Researcher: The target is the ATP-dependent Clp protease proteolytic subunit, with this sequence: MNSLSPDSKEKTQKRVWEYPVPIVKGDNPEQVDAYLTGTIDEPSYYNELCHVLGTAEEGHSVTLHINTPGGIVDTALMVAEAIENSKASVTANIYGTVASAGTVIALACDDLVTSRHVSFMIHNYSGGMQGKGHEMKARQKYTDAHLSSVFNYYYGGFLTEEEMERVIEGSDIWIGAEEVAKRWQDKLKKAEGSDNG

The starting binder is: SPDGLTPEERKEDFEAFFEKLEEILAPLNKVAFVMTAMTIQNVSEANELSVSALLSDDASLQSLQDEFGNMFDDETIEMIREAIEKVRQ

This is the structural model for those sequences.
């Protein structure tokens, strides 16, 4: 079944590049490609992707082609959870720069494939908090606890504890394609060991 | 706008270009086509330049070539370059 591909009989059929998050199904409905390029935007742009992930069956595969400077953390977390709950095998193919919230999406996948010259950048998700003083204090306390939980969940086994502390303290960590691949394999090995334990 | 076009005119320029590019590149490598289209669209929007203006400016074209070099192997980059050149003829 075509998700929201432009096969409609309307006056003008949208081309794949006209969708904010293109989803492509070919002749093989068991294989879907989705394209996450550009800024991670409002959650509503990702509804179809999350639906495809949520209704996929065992044996289906989804490839996410990711090239993004990051964006809205809550959107990235929504997509990451949809990936983790999907019955599909989900592969992240990363291209060029994948940064910030985009790294969460990439690391939530079952497999991660790097391109030749990938730059992978992880930094603290300190958002643009706006509000009254007492609201900011409560928000800061919640954000500190939430951020630590998110960081440990997605970056554990990929970043060291020291690196996670540096990121939380405001450092940027830039990782090239070969090191991303190495860290991903090390993370997979640790997960296998945990399953044995 | 640096190219003097409205957002609507830039959209029309984009559509005309990528309709032709799809005919050439998608049958050869659909992933390369989609990634190229999305990349050029993102750069076009960020700089408020039409695709035609972007591809005619040497600095912008070099920046795109560097970005593609970060995404694809040499064979795919050459395929994309040849397809773009055919459309620009």

Modeller: All the structures and binding changes here are computed predictions, not measurements.

Researcher: What's the likely effect of F14R in the binder?

Modeller: Likely a large gain in predicted binding, making this the running best. Phe14, in the binder's first helix, rests against target Trp17. Arginine makes no lasting contact, but binder Glu19 now reaches Trp17. Removing the ring may let neighbouring side chains settle better around the tryptophan.

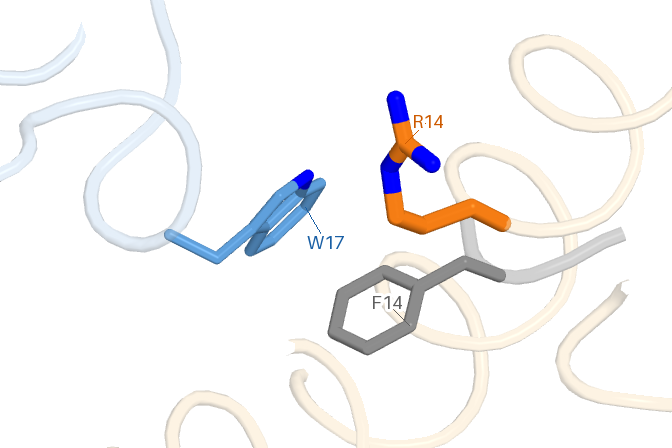
F14R beside target Trp17, with the old side chain gray, the new one orange and the target blue. The close-ups each come from a single predicted structure, whose polar contacts are dashed; a bond that most other predictions lack is treated as absent in the text.

Researcher: With F18N and M35F, does the binder become less sticky?

Modeller: Yes, it is predicted to be much less sticky. Binder Phe18 normally lies against target Trp17, and Met35, in helix 2, against target Tyr35, Thr37 and Tyr95. The variant cannot be placed reliably, and either lost hydrophobic surface at 18 or a rigid ring at 35 could be responsible.

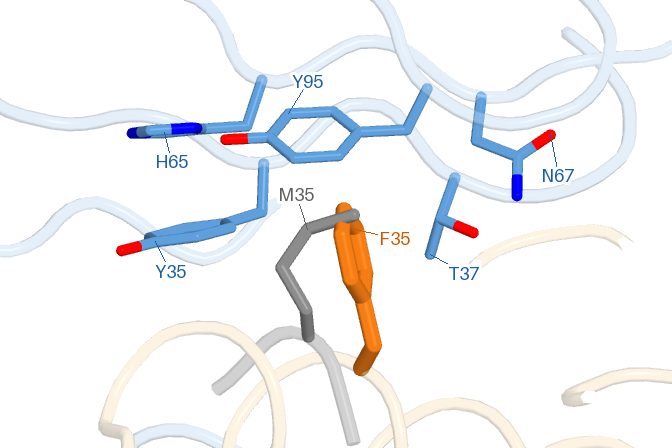
M35F with target Tyr35, Thr37 and Tyr95.

Researcher: Would M71Q bind any differently from the running best?

Modeller: Yes, far more weakly in the prediction. Met71, in binder helix 4, touches target Asn67 and Tyr95, while glutamine keeps only Tyr95. A polar amide probably suits this spot less than methionine does, despite new contacts elsewhere.

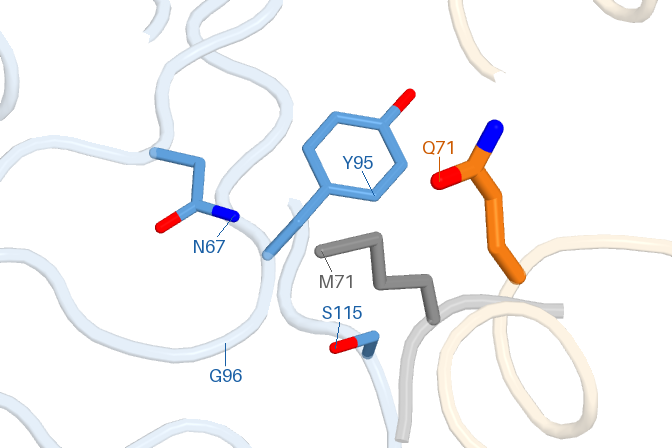
M71Q with target Asn67, Tyr95, Gly96 and Ser115.

Researcher: With V31H, F33I and M35I, would the binder hold on more firmly?

Modeller: No, its predicted hold is much weaker. In binder helix 2, His31 adds target Tyr35 to the existing His65 contact. However, Ile33 loses target Val16 and only grazes Trp17, and Ile35 loses target Thr37 and Tyr95. Branched isoleucine may lack the reach both positions need.

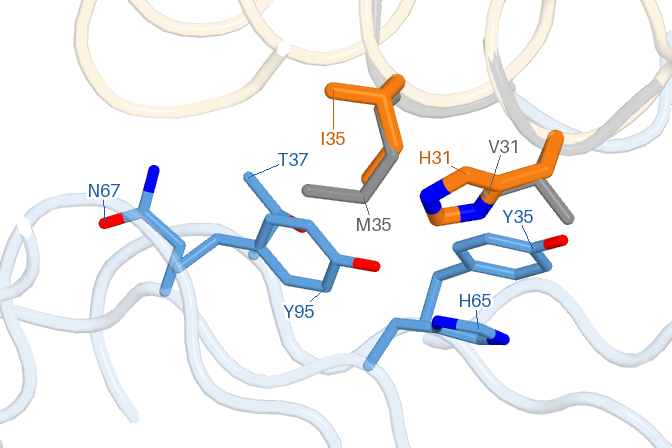
M35I and V31H with target Tyr35, Thr37, His65 and Tyr95.

Researcher: Is combining F18V, E19A and M71S enhancing, neutral or detrimental for affinity?

Modeller: Strongly detrimental, as modelled, with no trustworthy placement. All three shorten binder side chains that touch the target: Phe18 at Trp17, Glu19 in a salt bridge with Arg15, and Met71 at Asn67 and Tyr95. Their costs cannot be separated.

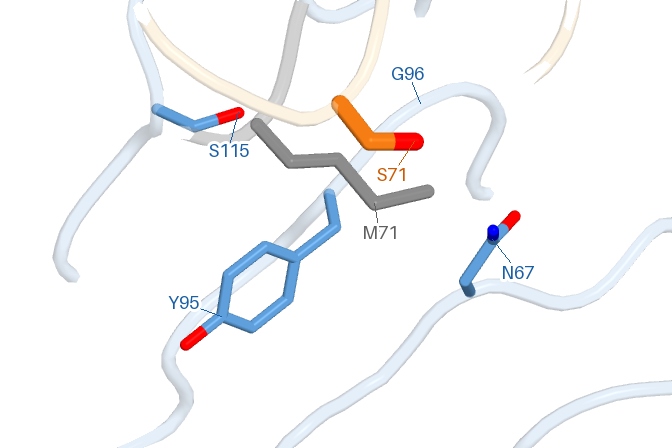
M71S with target Asn67 and Tyr95.

Researcher: What's the likely effect of E19V with F33D?

Modeller: A large predicted loss, and the binding arrangement becomes uncertain. Valine cannot keep binder Glu19's salt bridge to target Arg15. Aspartate brings a charge where binder Phe33 covers target Val16 and Trp17, a hydrophobic patch that probably suits it poorly.

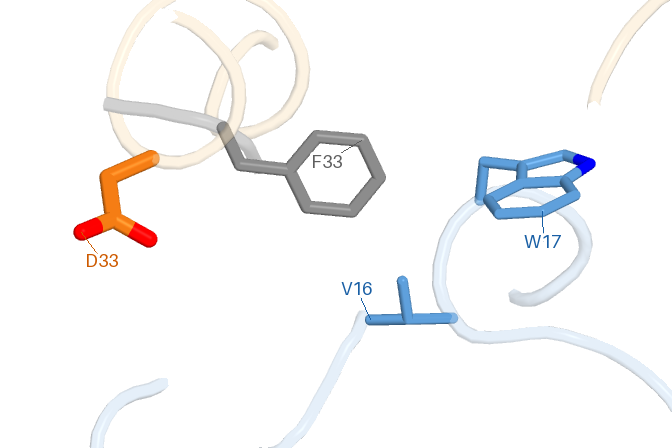
F33D laid onto the earlier design's pose, with target Val16 and Trp17.

Researcher: Do Q41P and N42Q make the binder less sticky?

Modeller: Yes, far less by prediction, with no dependable pose. In binder helix 2, Gln41 and Asn42 hydrogen-bond to the target backbone at Trp17 and Thr37, respectively. Proline cannot donate such a bond and may distort the helix, while glutamine may be too long at 42.

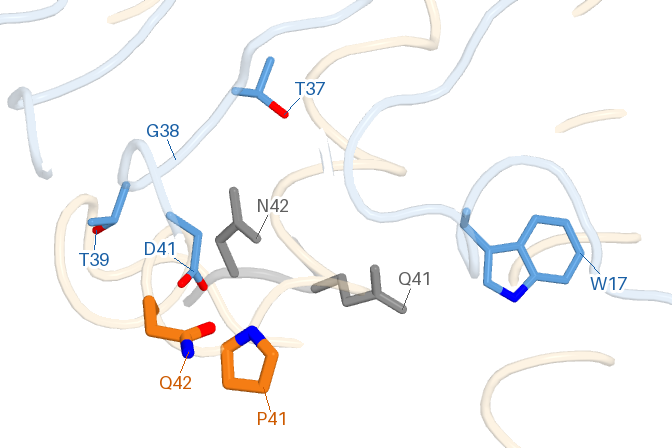
N42Q and Q41P superimposed on the earlier pose, with target Trp17 and Thr37.

Researcher: Would F33K, G69E and D73E change how it binds?

Modeller: Yes, computed binding is much weaker. Binder Glu73, in a loop, gains a salt bridge to target Arg116, and position 69 still only brushes target His117. But Lys33 gives up target Val16 and Trp17, and binder Glu19 loses its bridge. The new ion pair apparently cannot compensate.

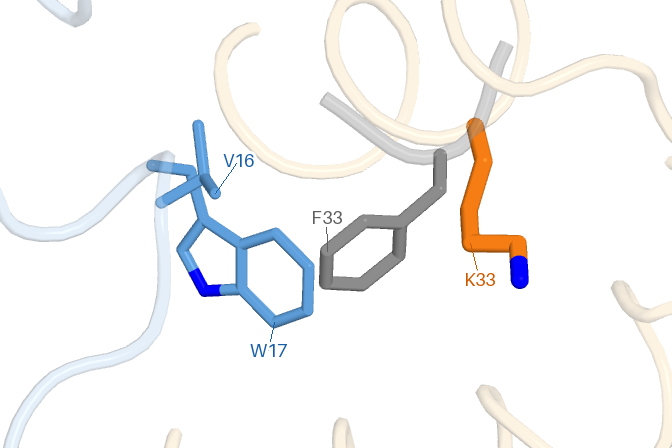
F33K with target Val16 and Trp17.

Researcher: Would F33D with V34I give a firmer hold?

Modeller: No, a far looser one is expected, and no pose is convincing. Binder position 33 again trades its ring for a charge. Binder Val34 fits against target Val16, Pro22 and Tyr35, where the larger isoleucine might crowd.

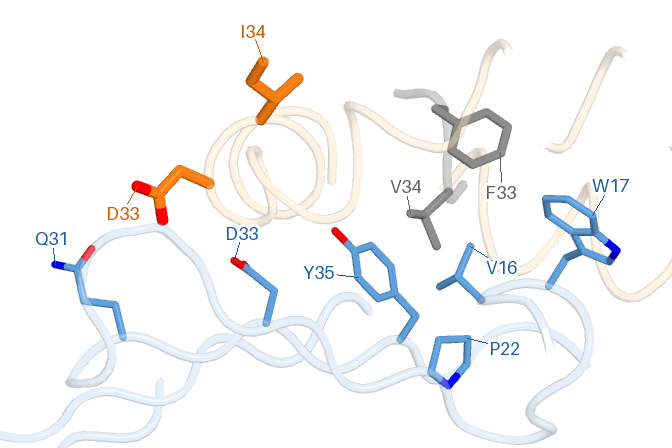
F33D and V34I overlaid on the earlier pose, with target Val16, Trp17, Pro22 and Tyr35.

Researcher: How would you classify F33S with V34I: enhancing, neutral or detrimental?

Modeller: Highly detrimental to predicted affinity, again without a reliable placement. Serine is uncharged, so charge alone seems not to explain the previous loss. The missing binder ring is a plausible cause, though both variants also share Ile34.

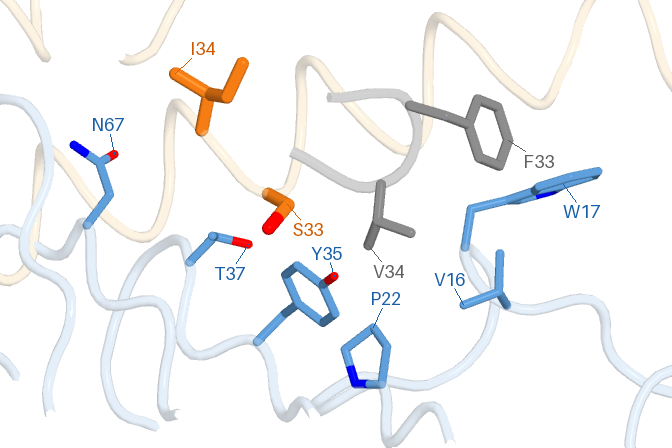
F33S and V34I on the earlier pose, with target Val16, Trp17, Pro22 and Tyr35.

Researcher: What's the likely effect of K11R, F18M and E22D?

Modeller: Likely no real change in predicted binding, so the running best stays. In binder helix 1, Arg11 loses a faint contact with target Glu18, Met18 still covers target Trp17, and Asp22 gains a salt bridge to target Arg15 while leaning on Trp17. Methionine may substitute adequately for phenylalanine, or gains and losses may cancel.

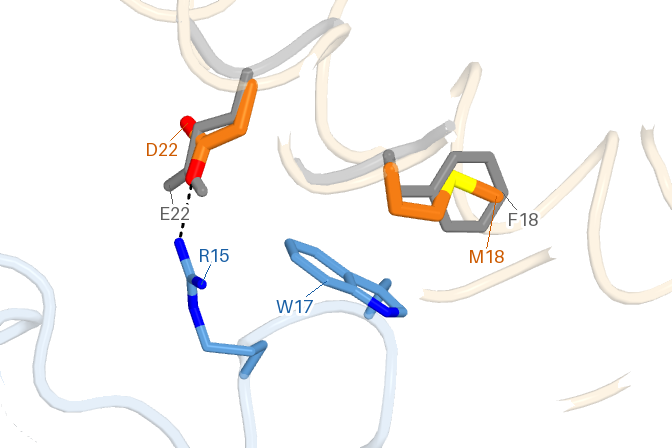
E22D and F18M with target Arg15 and Trp17.

Researcher: With M35Q alone, is the binder less sticky?

Modeller: Yes, much less in the model, which cannot place it with confidence. Glutamine is about as long as methionine but polar, suggesting that target Tyr35, Thr37 and Tyr95 need a hydrophobic partner at binder position 35.

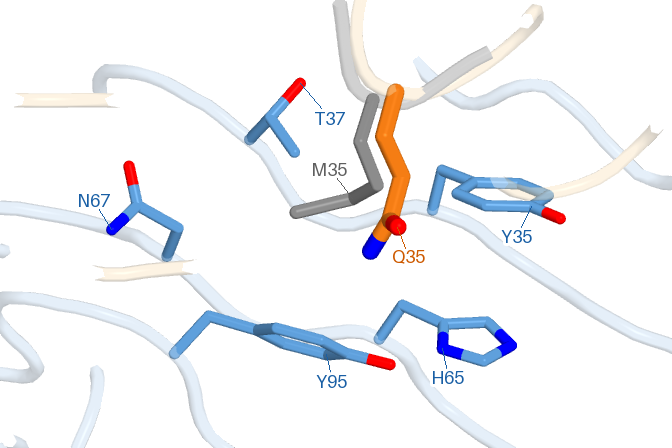
M35Q laid onto the earlier pose, with target Tyr35, Thr37 and Tyr95.

Researcher: Would F33M with N70D bind any differently?

Modeller: Yes, it is predicted to bind far more weakly. Binder Met33 keeps target Trp17 but loses Val16, and binder Glu19 loses its contacts. Asp70, in helix 4, only skims target Gly96 and His117. Either the missing flat ring or the added charge could matter.

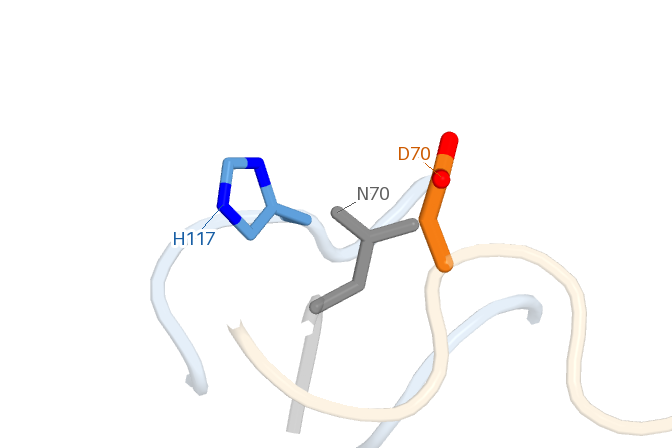
N70D with target His117.

Researcher: Would the binder hold more firmly with Q41S, E67A and D73G?

Modeller: No, much less firmly, as computed. Binder Ser41 loses the hydrogen bond to target Trp17's backbone, probably because it is too short. The other mutations remove only marginal contacts with target Asn67 and Arg116, although glycine could also loosen the binder's loop.

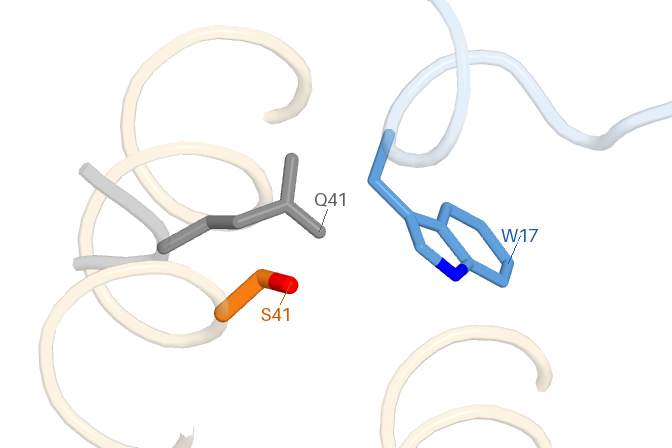
Q41S with target Trp17.

Researcher: Are V31F, V34W and M38W together enhancing, neutral or detrimental?

Modeller: Severely detrimental to predicted affinity, leaving no credible pose. Along binder helix 2, Val31 meets target His65, Val34 meets target Val16, Pro22 and Tyr35, and Met38 meets target Trp17 and Pro22. Three bulky rings probably overfill this closely fitted face.

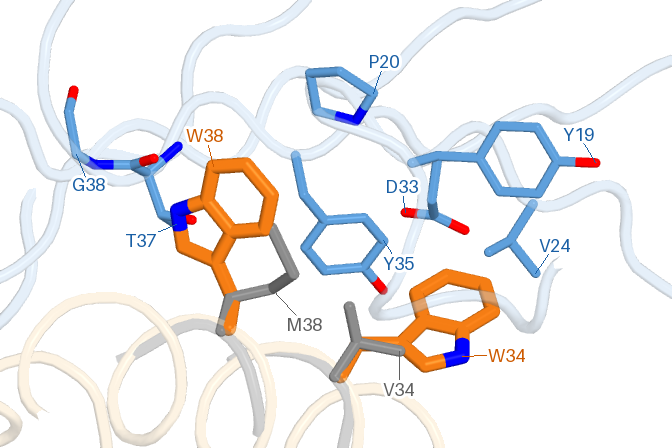
M38W and V34W laid onto the earlier pose, with target Tyr19, Pro20, Tyr35 and Thr37.

Researcher: What's the likely effect of F18I, E67S and D74E?

Modeller: Likely a loss in modelled binding. Binder Ile18 still meets target Trp17, Ser67 loses a light touch on target Asn67, and Glu74, in helix 5, remains at the edge of target Arg116. Target Thr37 exchanges binder Met35 for Met38. These contacts don't clearly explain the loss.

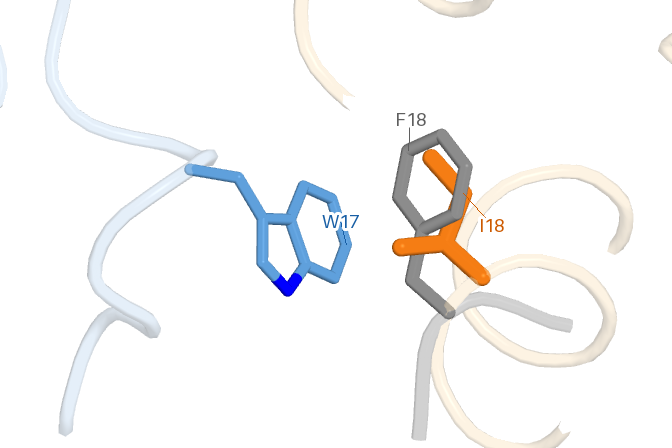
F18I with target Trp17.

Researcher: With Q41K and G69A, does the binder become less sticky?

Modeller: No, it is predicted to be stickier, and both mutations join F14R in the running best. Binder Lys41, long like glutamine, keeps the hydrogen bond to target Trp17's backbone, and binder Met38 gains target Thr37. Ala69 only brushes target His117, as glycine does, but may steady binder helix 4. Neither mutation can be credited alone.

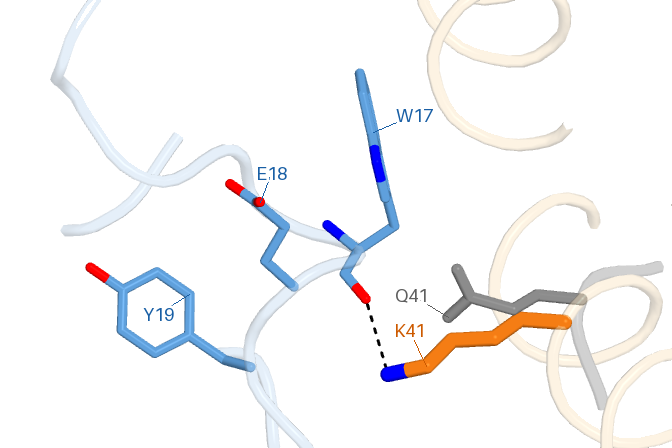
Q41K with target Trp17, Glu18 and Tyr19.

Researcher: Would E15D, E22N and I77A leave it binding any differently from the running best?

Modeller: Yes, more strongly in the prediction, so all three are carried forward. Binder Asp15 keeps glutamate's hydrogen bond to target Trp17 but no longer lies against it, and remains near the like-charged target Glu18. Binder Arg14 now rests on Trp17, perhaps using the freed space. Binder Asn22 loses faint contacts with target Arg15 and Trp17, position 77 has no lasting contact either way, and binder Asn70 loses a backbone hydrogen bond to target Gly96. The contacts don't settle which mutation helps.

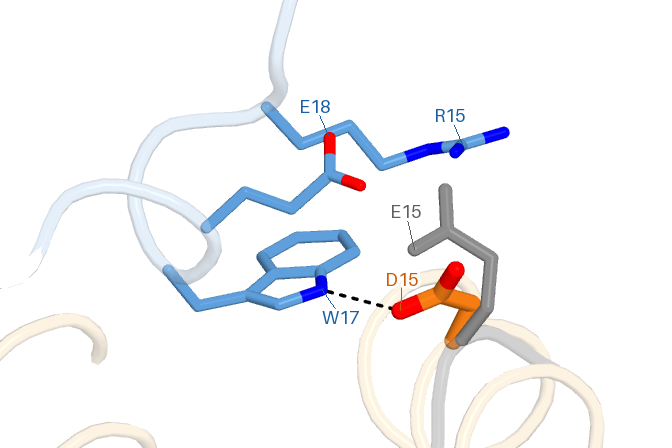
E15D with target Arg15, Trp17 and Glu18.

Researcher: Which variant is best overall?

Modeller: The one carrying F14R, E15D, E22N, Q41K, G69A and I77A, which has a confidently modelled interface and is predicted to bind far better than the start: SPDGLTPEERKEDRDAFFEKLNEILAPLNKVAFVMTAMTIKNVSEANELSVSALLSDDASLQSLQDEFANMFDDETAEMIREAIEKVRQ

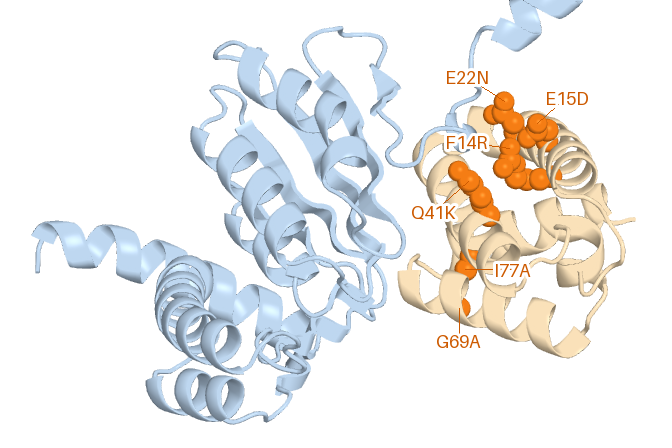
The whole final complex, with the target pale blue, the binder pale orange and the side chains that differ from the start as orange spheres.

Researcher: What does this target want from a binder?

Modeller: The predictions favor hydrophobic cover over two patches. Around target Val16, Trp17 and Pro22, that means binder Phe33, a compact Val34, a flexible Met38 and Phe18, where methionine may also serve. Across target Tyr35, Thr37 and Tyr95, it means binder Met35 and Met71, supported by Phe72, with Val31 against target His65.

They also favor a long hydrogen-bond donor at binder position 41 and asparagine at 42, both reaching the target backbone, and arginine over phenylalanine at 14. In the best variant, binder Lys11, Glu19 and Asp74 pair with target Glu18, Arg15 and Arg116, respectively.

They disfavor polar replacements for Met35 or Met71, the clearest warnings because each appears as a single mutation. Combined variants also argue against removing the ring at 33, crowding helix 2 with large aromatics, and placing proline or serine at 41.